A tyrosine on one helix of a Clostridium transposase InsH N-terminal domain-containing protein offers an antibody two kinds of grip: a flat ring to rest against and a hydroxyl to hydrogen-bond with. All structures and binding outcomes described here come from computation, not measurement.

Target sequence: MIISSNIKSENDHYKIFEAVKIAFAKLNSDIKSTKGRPRKYSDEQIVACILYGVKSSIFSLRELEYRIKQDYVFQSIIQLNQVPDYSTFSLRTKILEKHIYYGIYAMLVELINPETRLCAIDGTVL

Starting antibody Fv: VH: QVQLVQSGAEVKKPGASVKVSCKASGYTFTDYFMSWVRQAPGQGLEWMGVILPNGRTFYAQKLQGRVTMTTDTSTSTAYMELRSLRSDDTAVYYCARDVNGFLDVWGQGTTVTVSS VL: DIQMTQSPSSLSASVGDRVTITCRASEDIDDRLSWYQQKPGKAPKLLIYAASSLFTGVPSRFSGSGSGTDFTLTISSLQPEDFATYYCQQSLRLQTFGQGTKLEIK

Computed backbone of the complex, before any changes:
Amino acid sequence: MIISSNIKSENDHYKIFEAVKIAFAKLNSDIKSTKGRPRKYSDEQIVACILYGVKSSIFSLRELEYRIKQDYVFQSIIQLNQVPDYSTFSLRTKILEKHIYYGIYAMLVELINPETRLCAIDGTVL
Amino acid sequence: QVQLVQSGAEVKKPGASVKVSCKASGYTFTDYFMSWVRQAPGQGLEWMGVILPNGRTFYAQKLQGRVTMTTDTSTSTAYMELRSLRSDDTAVYYCARDVNGFLDVWGQGTTVTVSS
Amino acid sequence: DIQMTQSPSSLSASVGDRVTITCRASEDIDDRLSWYQQKPGKAPKLLIYAASSLFTGVPSRFSGSGSGTDFTLTISSLQPEDFATYYCQQSLRLQTFGQGTKLEIK
């Protein structure tokens, strides 16, 4: 008989990337239409890495680089094929300040109340 | 049903290499990671590394430089090669389907004995 | 490297007892912890993932709790088939297993 994985896919890393998408949608950012040199990392990937650091209370960009390099699950979820070095984080966070702020807000909403419904304890829902 | 079937037992001399295979069936091979874990006689579990569907690998620090993990997606088969074998590499070697770091399906194990 | 330390290394208990096994991480691993059961001569089996989530087909007498650095596996009423070695495992940065806890049934 078929044995499928019933491990929940509600990983906090998924919530980070969803928060990033929400932040970019709210700002109506169209980074892809900007003229300039190609970039190894999308703005969404950079912001996701920064939010990872915020959630994990990582205060150093060198530590952030190290921690993400060992988190193959996070890298896979955000489709990151190589990890930015700390200087890339330093440069890009200044450019992406508004996206980071909105991302933090969205992440707090996702983490605080992902399943909260104002349902009675009797289970009236859906 | 989901299965991981590993290659048979191996006996090797120190300095040789071993390559263990792990054939997956019953699921979409490229949707999951594959970890390798070993267990020396009477000892605990030791994680060796993981290979992702895109071919990227992450190895335990102690094995860096001696281990290579690969896959063949056309046959849904994962491989683990350990080089420069030593007597303390004698162990049962497991492949395990890796779902975001959690190992939900395990192969039957492959005994590798390294002796002179 | 994140070190995982289990306690106790072994214990004996009677059928019906409540058994508690602890696991301590050397640094905060959030809820990136799983528990495995291994019987002699067999491959390990996943019991608990994400610290407290019960894997499919695992009896409800098994439960996991904790976050951060301190984690607990509890068997609420020990059964004869629970004789095994239990391992915790972190998966925040690479993976590390605890040294194992051997549970013997009197």
């Amino acid at each position: 008989m078929i044995i499928s994985s019933n491990i929940k896919s509600e990983n906090d890393h998924y919530k980070i990337f969803e928060a990033v998408k929400i932040a970019f949608a709210k700002l109506n950012s169209d980074i892809k239409s900007t003229k300039g040199r190609p970039r190894k990392y999308s703005d969404e990937q950079i912001v996701a890495c920064i939010l990872y650091g915020v959630k994990s209370s990582i205060f150093s960009l060198r530590e952030l680089e190290y921690r993400i390099k060992q988190d193959y699950v996070f890298q896979s979820i955000i489709q990151l094929n190589q990890v930015p070095d700390y200087s890339t984080f330093s440069l890009r966070t200044k450019i992406l300040e508004k996206h980071i702020y909105y991302g933090i807000y969205a992440m707090l909403v996702e983490l605080i109340n992902p399943e909260t419904r104002l349902c009675a304890i009797d289970g009236t829902v859906l | 049903q989901v299965q991981l079937v590993q290659s048979g037992a191996e006996v090797k001399k120190p300095g040789a290499s071993v390559k263990v295979s792990c054939k997956a069936s019953g699921y979409t091979f490229t949707d999951y990671f594959m970890s390798w874990v070993r267990q020396a006689p009477g000892q605990g579990l030791e994680w060796m590394g993981v290979i992702l569907p895109n071919g990227r690998t992450f190895y335990a620090q102690k094995l860096q430089g001696r281990v290579t993990m690969t896959t063949d997606t056309s046959t849904s088969t994962a491989y683990m090669e350990l080089r420069s074998l030593r007597s303390d590499d004698t162990a049962v070697y497991y492949c395990a389907r890796d779902v975001n770091g959690f190992l939900d399906v395990w192969g039957q194990g492959t005994t590798v004995t390294v002796s002179s | 490297d994140i070190q995982m330390t289990q306690s106790p290394s072994s214990l004996s208990a009677s059928v019906g007892d409540r058994v508690t096994i602890t696991c301590r991480a050397s640094e905060d691993i959030d809820d990136r912890l799983s528990w495995y059961q291994q019987k002699p001569g067999k491959a390990p089996k996943l019991l608990i993932y994400a610290a407290s989530s019960l894997f499919t087909g695992v009896p409800s007498r098994f439960s996991g709790s904790g976050s951060g650095t301190d984690f607990t596996l509890t068997i609420s009423s020990l059964q004869p088939e629970d004789f095994a070695t239990y391992y915790c495992q972190q998966s925040l940065r690479l993976q590390t297993f605890g040294q194992g806890t051997k549970l013997e049934i009197k």

Numbering is sequential along each chain. The tyrosine is the target's Tyr72, initially surrounded by heavy-chain Phe33, Val50, Leu52 and Phe58 and hydrogen-bonded to heavy-chain Asp98 and light-chain Gln95. On another helix, target Ile7 meets nonpolar side chains from both chains.

## Design 1: Three arginines and a valine

Heavy-chain Val50→Tyr, Arg56→Thr and Arg97→Asp, with light-chain Arg32→Ile, are predicted to destabilize the complex greatly. No reliable pose emerges. Heavy-chain Val50 had rested against target Tyr72, and Arg56 had hydrogen-bonded to target Gln75 and the Leu80 backbone; the other two arginines only grazed the target. Crowding and lost hydrogen bonds are both plausible causes.

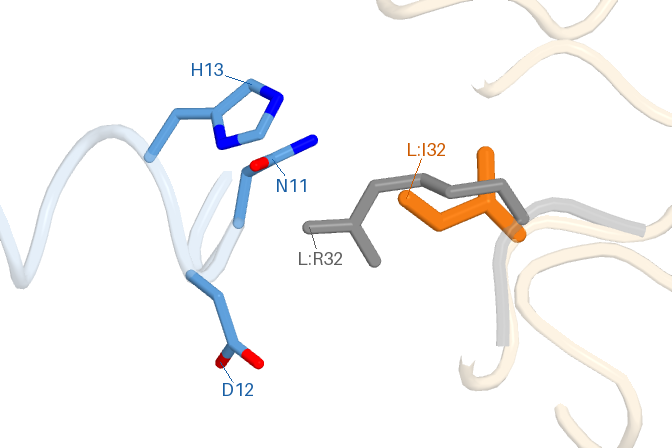
Light-chain Arg32→Ile laid onto the earlier pose, with the old side chain gray, the new one orange and target Asn11, Asp12 and His13 blue. Only one of the repeated predictions is pictured each time, with dashes for its possible hydrogen bonds; the discussion ignores those that don't recur across predictions.

## Design 2: Moving a tyrosine

The calculation favors heavy-chain Asn100→Tyr with light-chain Tyr49→Arg, and this becomes the running best. Asn100 touched only target Val73, whereas the larger ring also reaches Lys8 and Ile77. Arg49 gives up most of its predecessor's contact with target Ile7, so the heavy-chain swap seems the likelier source of the gain.

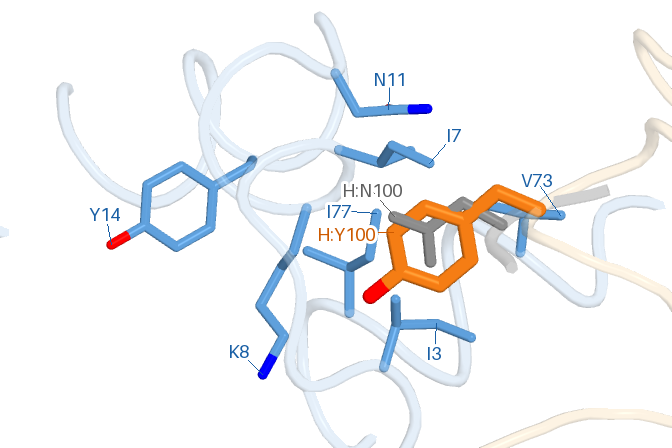
Heavy-chain Asn100→Tyr among target Lys8, Val73 and Ile77.

## Design 3: The heavy-chain periphery

With heavy-chain Tyr32→His and Pro53→Lys, the antibody is expected to be a weaker binder. Neither original residue held the target steadily, and Lys53 merely brushes target Ser76. The pose shifts, and light-chain Asp30 trades its salt bridge with target Lys55 for one with Lys8. Removing a proline may alter the loop's shape.

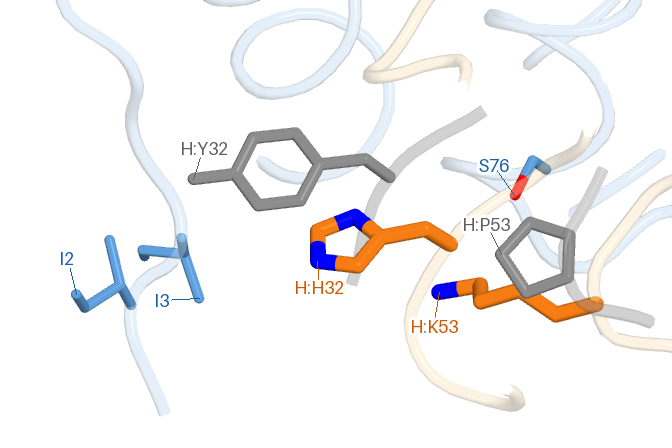
Heavy-chain Pro53→Lys and Tyr32→His near target Ile2, Ile3 and Ser76.

## Design 4: Polar swaps on both chains

Heavy-chain Asp31→Asn and Phe58→His, with light-chain Arg32→Glu and Arg93→Lys, are strongly disfavored, leaving no dependable pose. Previously, Phe58 lay against target Tyr72 and Gln75, Arg32 hydrogen-bonded to His13, and Arg93 engaged Arg67 and Gln70. The charge reversal is the most drastic change chemically, but its effect cannot be separated from the others.

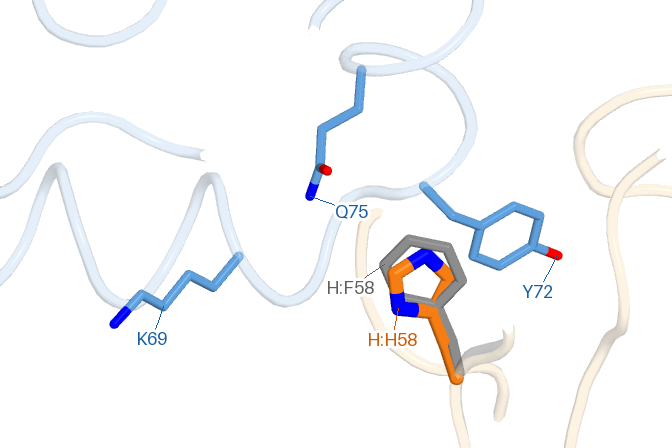
Heavy-chain Phe58→His laid onto the earlier pose, beside target Lys69, Tyr72 and Gln75.

## Design 5: From ring to amide

Heavy-chain Phe33→Asn alone is predicted to stabilize the complex, giving a new running best. The ring had covered target Tyr72, Val73 and Ser76; the amide hydrogen-bonds to Ser76. As the pose shifts, heavy-chain Asp31 and Tyr32 reach target Lys8, and heavy-chain Leu52 moves from Tyr72 to Ser76. A smaller polar residue apparently lets its neighbours settle better.

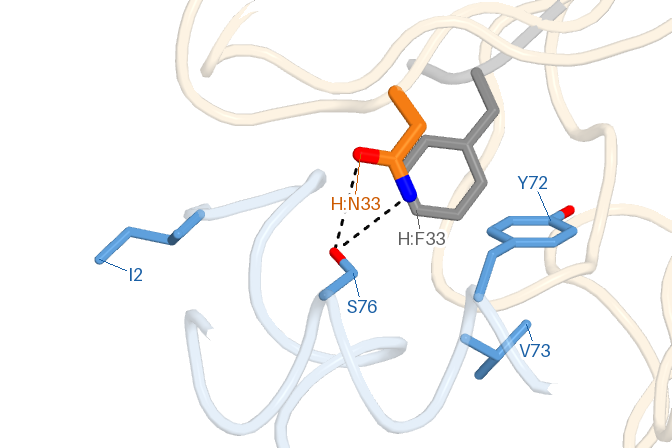
Heavy-chain Phe33→Asn beside target Tyr72, Val73 and Ser76.

## Design 6: Redistributing charge

Combining heavy-chain Tyr100→Lys and Gly101→Asp with light-chain Arg32→Ser and Arg49→Lys is predicted to be very harmful. The complex cannot be modelled with confidence. In the running best, Tyr100 contacts target Lys8, Asn11, Tyr14, Val73 and Ile77, while Arg32 and Arg49 form salt bridges with target Asp71 and Glu10. Putting charges beside that partly nonpolar patch may be costly.

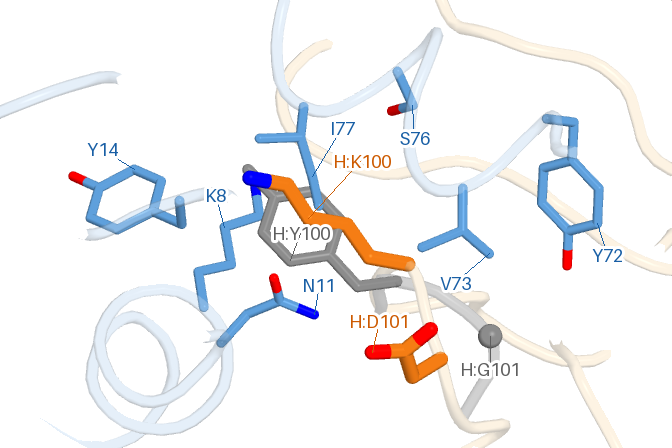
Heavy-chain Tyr100→Lys and Gly101→Asp laid onto the earlier pose, near target Tyr14, Val73 and Ile77.

## Design 7: Two light-chain loops

Light-chain Asp30→Tyr and Phe55→Ile are predicted to be harmless, without displacing the running best. Tyr30 replaces a salt bridge to target Lys55 with packing and a backbone hydrogen bond at Ser56. Ile55 retains little of the ring's contact with target Ile7. Either the changes offset each other or these contacts matter little.

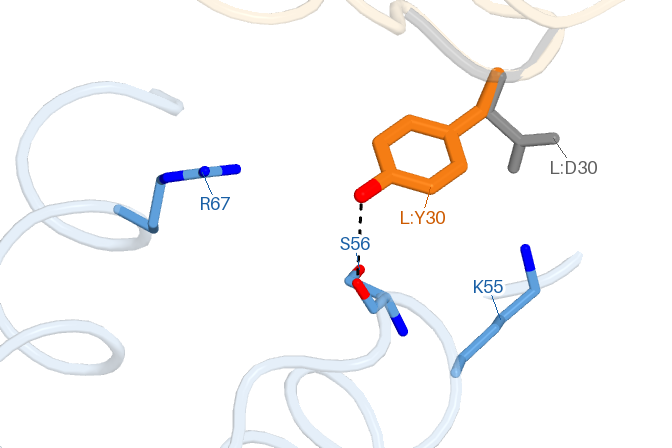
Light-chain Asp30→Tyr near target Lys55, Ser56 and Arg67.

## Design 8: Two hydroxyls

Heavy-chain Asn33→Ser and Phe58→Tyr are expected to make a much weaker binder. Tyr58 stays against target Tyr72 and gains a hydrogen bond to Gln75. Ser33, however, loses the bond to target Ser76, and heavy-chain Leu52 also leaves that residue. Serine may be too short here, though neither swap is tested alone.

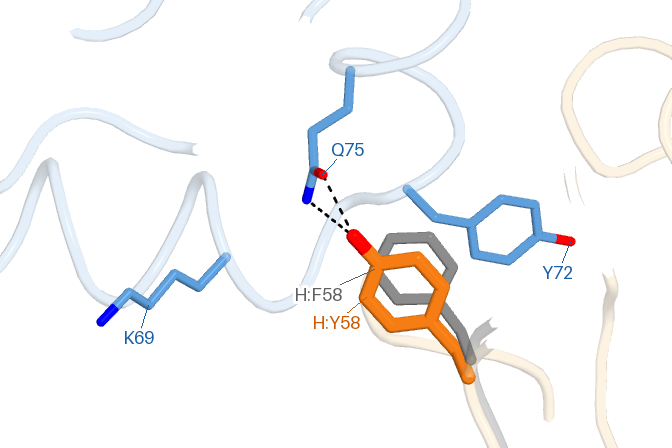
Heavy-chain Phe58→Tyr beside target Lys69, Tyr72 and Gln75.

## Design 9: Exchanging charged and nonpolar residues

The calculation heavily disfavors heavy-chain Arg56→Leu and Tyr100→Arg with light-chain Arg32→Leu and Leu94→Phe. It finds no convincing pose. Leucines cannot reproduce Arg56's hydrogen bonds to target Gln75 and the Leu80 and Asn81 backbone, or Arg32's salt bridge to Asp71. Tyr100's broad packing and Leu94's backbone bond to target Gln70 are also at stake, so blame remains uncertain.

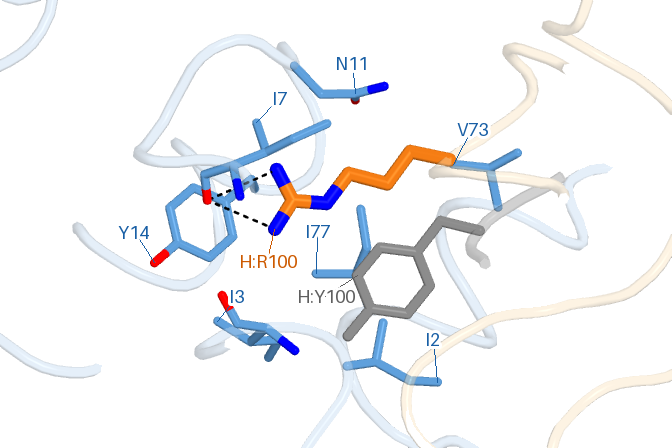
Heavy-chain Tyr100→Arg near target Asn11, Tyr14, Val73 and Ile77.

## Design 10: Replacing two tyrosines

Heavy-chain Tyr32→Gln and Tyr100→Leu are predicted to destabilize the complex. Leu100 keeps target Tyr14, Val73 and Ile77 but misses Lys8 and Asn11. Gln32 loses a hydrogen bond to target Ser4 and packing against Lys8. Nonpolar character may not suffice without the rings' reach.

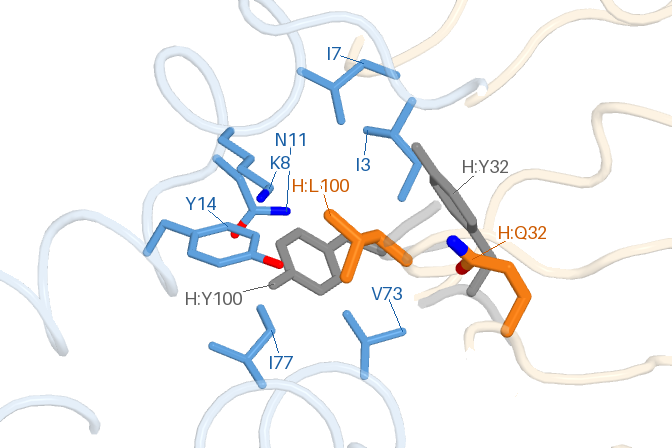
Heavy-chain Tyr100→Leu and Tyr32→Gln among target Lys8, Asn11, Tyr14 and Ile77.

## Design 11: Three smaller side chains, one larger

Heavy-chain Tyr32→Asp and Phe58→Thr, with light-chain Arg32→Asn and Arg93→Trp, are predicted to be harmful. Asp32 gains a salt bridge to target Lys8, and Trp93 extends from Gln70 over Tyr66 and Arg67. But Thr58 scarcely reaches target Tyr72, and Asn32 forfeits the Asp71 salt bridge. These losses appear to outweigh the gains.

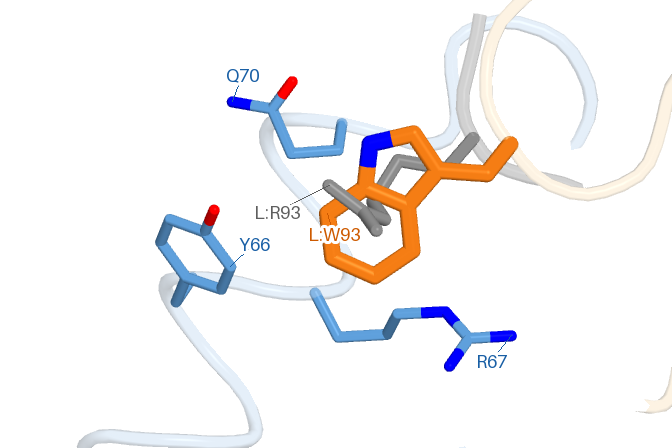
Light-chain Arg93→Trp against target Tyr66, Arg67 and Gln70.

## Design 12: Framework and loops together

Heavy-chain Phe58→His, with light-chain Arg49→Tyr, Arg93→Lys and Leu94→Gly, is expected to give a stronger binder, and becomes the running best. The restored Tyr49 keeps contact with target Ile7 and replaces the Glu10 salt bridge with packing and a hydrogen bond. His58 leaves target Gln75 but stays on Tyr72, which heavy-chain Trp47 now also touches.

Gly94 preserves the backbone bond to target Gln70, which needs no side chain, and Lys93 lies against Gln70 and Arg67 despite the latter's like charge. No single swap can be credited. His58 and Lys93 also appeared in design 4, so its other swaps or its background probably explain that result.

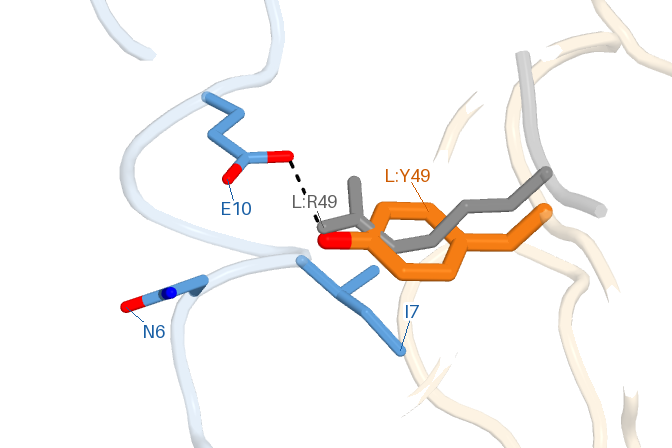
Light-chain Arg49→Tyr beside target Asn6, Ile7 and Glu10.

## Design 13: Arginine in the third light-chain loop

On its own, light-chain Ser91→Arg is predicted to destabilize the complex severely. Serine only skimmed target Asp71 and Val73; arginine forms a salt bridge with Glu10. Meanwhile light-chain Tyr49 loses its Glu10 hydrogen bond, light-chain Asp30 loses target Lys55, and heavy-chain Tyr100 loses Asn11. The long side chain seems to disrupt more than it adds.

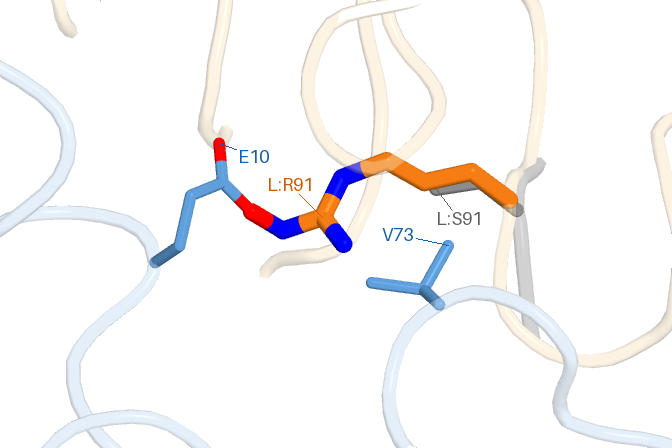
Light-chain Ser91→Arg near target Glu10 and Val73.

## Design 14: Reversing one charge

Heavy-chain Asp31→Arg is strongly disfavored by the calculation. Asp31's backbone hydrogen-bonded to target Lys8, whereas Arg31 makes no lasting contact, and heavy-chain Tyr32 and Val99 lose Lys8 too. Repulsion between the positive side chains is a reasonable inference.

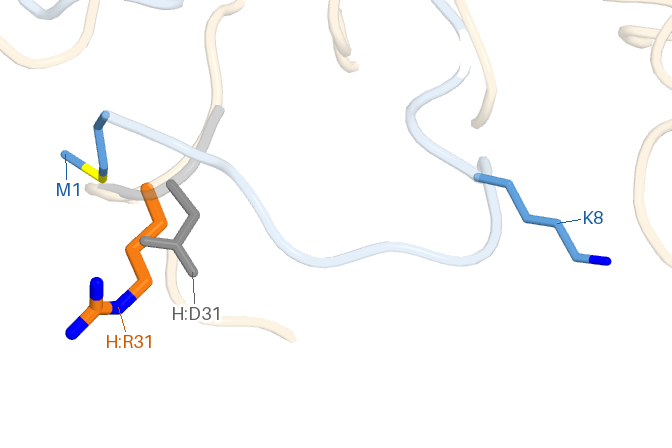
Heavy-chain Asp31→Arg near target Met1 and Lys8.

## Design 15: From amide to thioether

Light-chain Gln95→Met is predicted to be neutral, and the running best stands. The hydrogen bond to target Tyr72 gives way to a glancing contact. That bond appears dispensable, perhaps because heavy-chain Asp98 also partners the tyrosine.

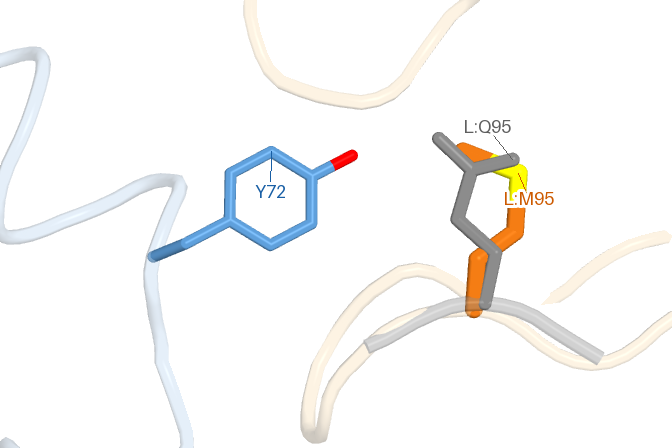
Light-chain Gln95→Met beside target Tyr72.

## Design 16: Position 100 alone

Heavy-chain Tyr100→Arg is expected to weaken binding. Arginine retains target Ile77 but loses Lys8, Asn11 and Tyr14, while heavy-chain Asp31, Tyr32 and Val99 also release Lys8. This isolated swap supports the ring's importance and again suggests that positive charge near Lys8 is unwelcome.

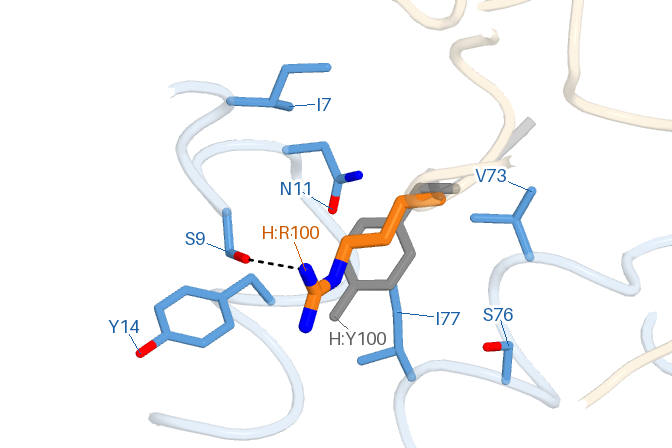
Heavy-chain Tyr100→Arg among target Asn11, Tyr14, Val73 and Ile77.

## Design 17: More polar rings

Heavy-chain Phe102→Tyr with light-chain Phe55→His leaves predicted stability about unchanged, and neither is kept. Tyr102 still rests on target Ile7, while His55 loses both Ile3 and Ile7. As in design 7, the light-chain phenylalanine looks replaceable.

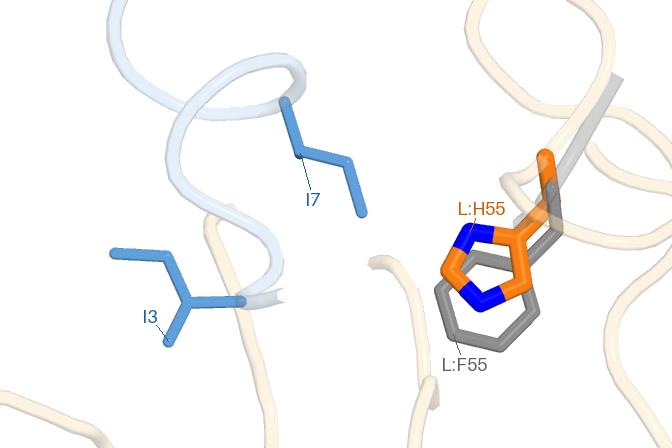
Light-chain Phe55→His near target Ile3 and Ile7.

## What the target asks of a binder

Design 12 is the overall best, with a confidently modelled interface and far stronger predicted binding than the start. It carries heavy-chain Phe33→Asn, Phe58→His and Asn100→Tyr, and light-chain Arg93→Lys and Leu94→Gly.

Final sequence: VH: QVQLVQSGAEVKKPGASVKVSCKASGYTFTDYNMSWVRQAPGQGLEWMGVILPNGRTHYAQKLQGRVTMTTDTSTSTAYMELRSLRSDDTAVYYCARDVYGFLDVWGQGTTVTVSS VL: DIQMTQSPSSLSASVGDRVTITCRASEDIDDRLSWYQQKPGKAPKLLIYAASSLFTGVPSRFSGSGSGTDFTLTISSLQPEDFATYYCQQSLKGQTFGQGTKLEIK

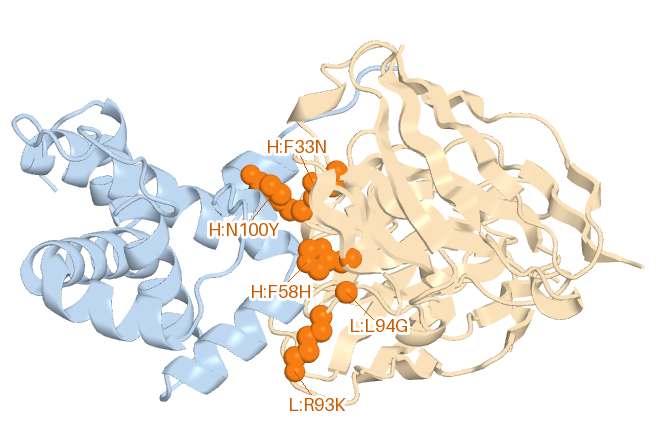
The whole final complex, with the target pale blue, the antibody pale orange and side chains that differ from the start as orange spheres.

The predictions favor tyrosine at heavy-chain 100, spanning target Lys8, Asn11, Tyr14 and Ile77, and asparagine at heavy-chain 33, bonding to Ser76. The favored designs keep a ring at heavy-chain 58 against target Tyr72, nonpolar cover over Ile7, and heavy-chain Asp31 and Tyr32 beside Lys8. They also retain heavy-chain Arg56 for target Gln75 and Asn81, and light-chain Arg32, finally paired with Asp71, although neither arginine is tested alone.

Light-chain 30, 55 and 95 appear tolerant of the swaps tried. The calculations argue against arginine at heavy-chain 31 or 100, near target Lys8, and at light-chain 91, where a new salt bridge comes at the expense of established contacts.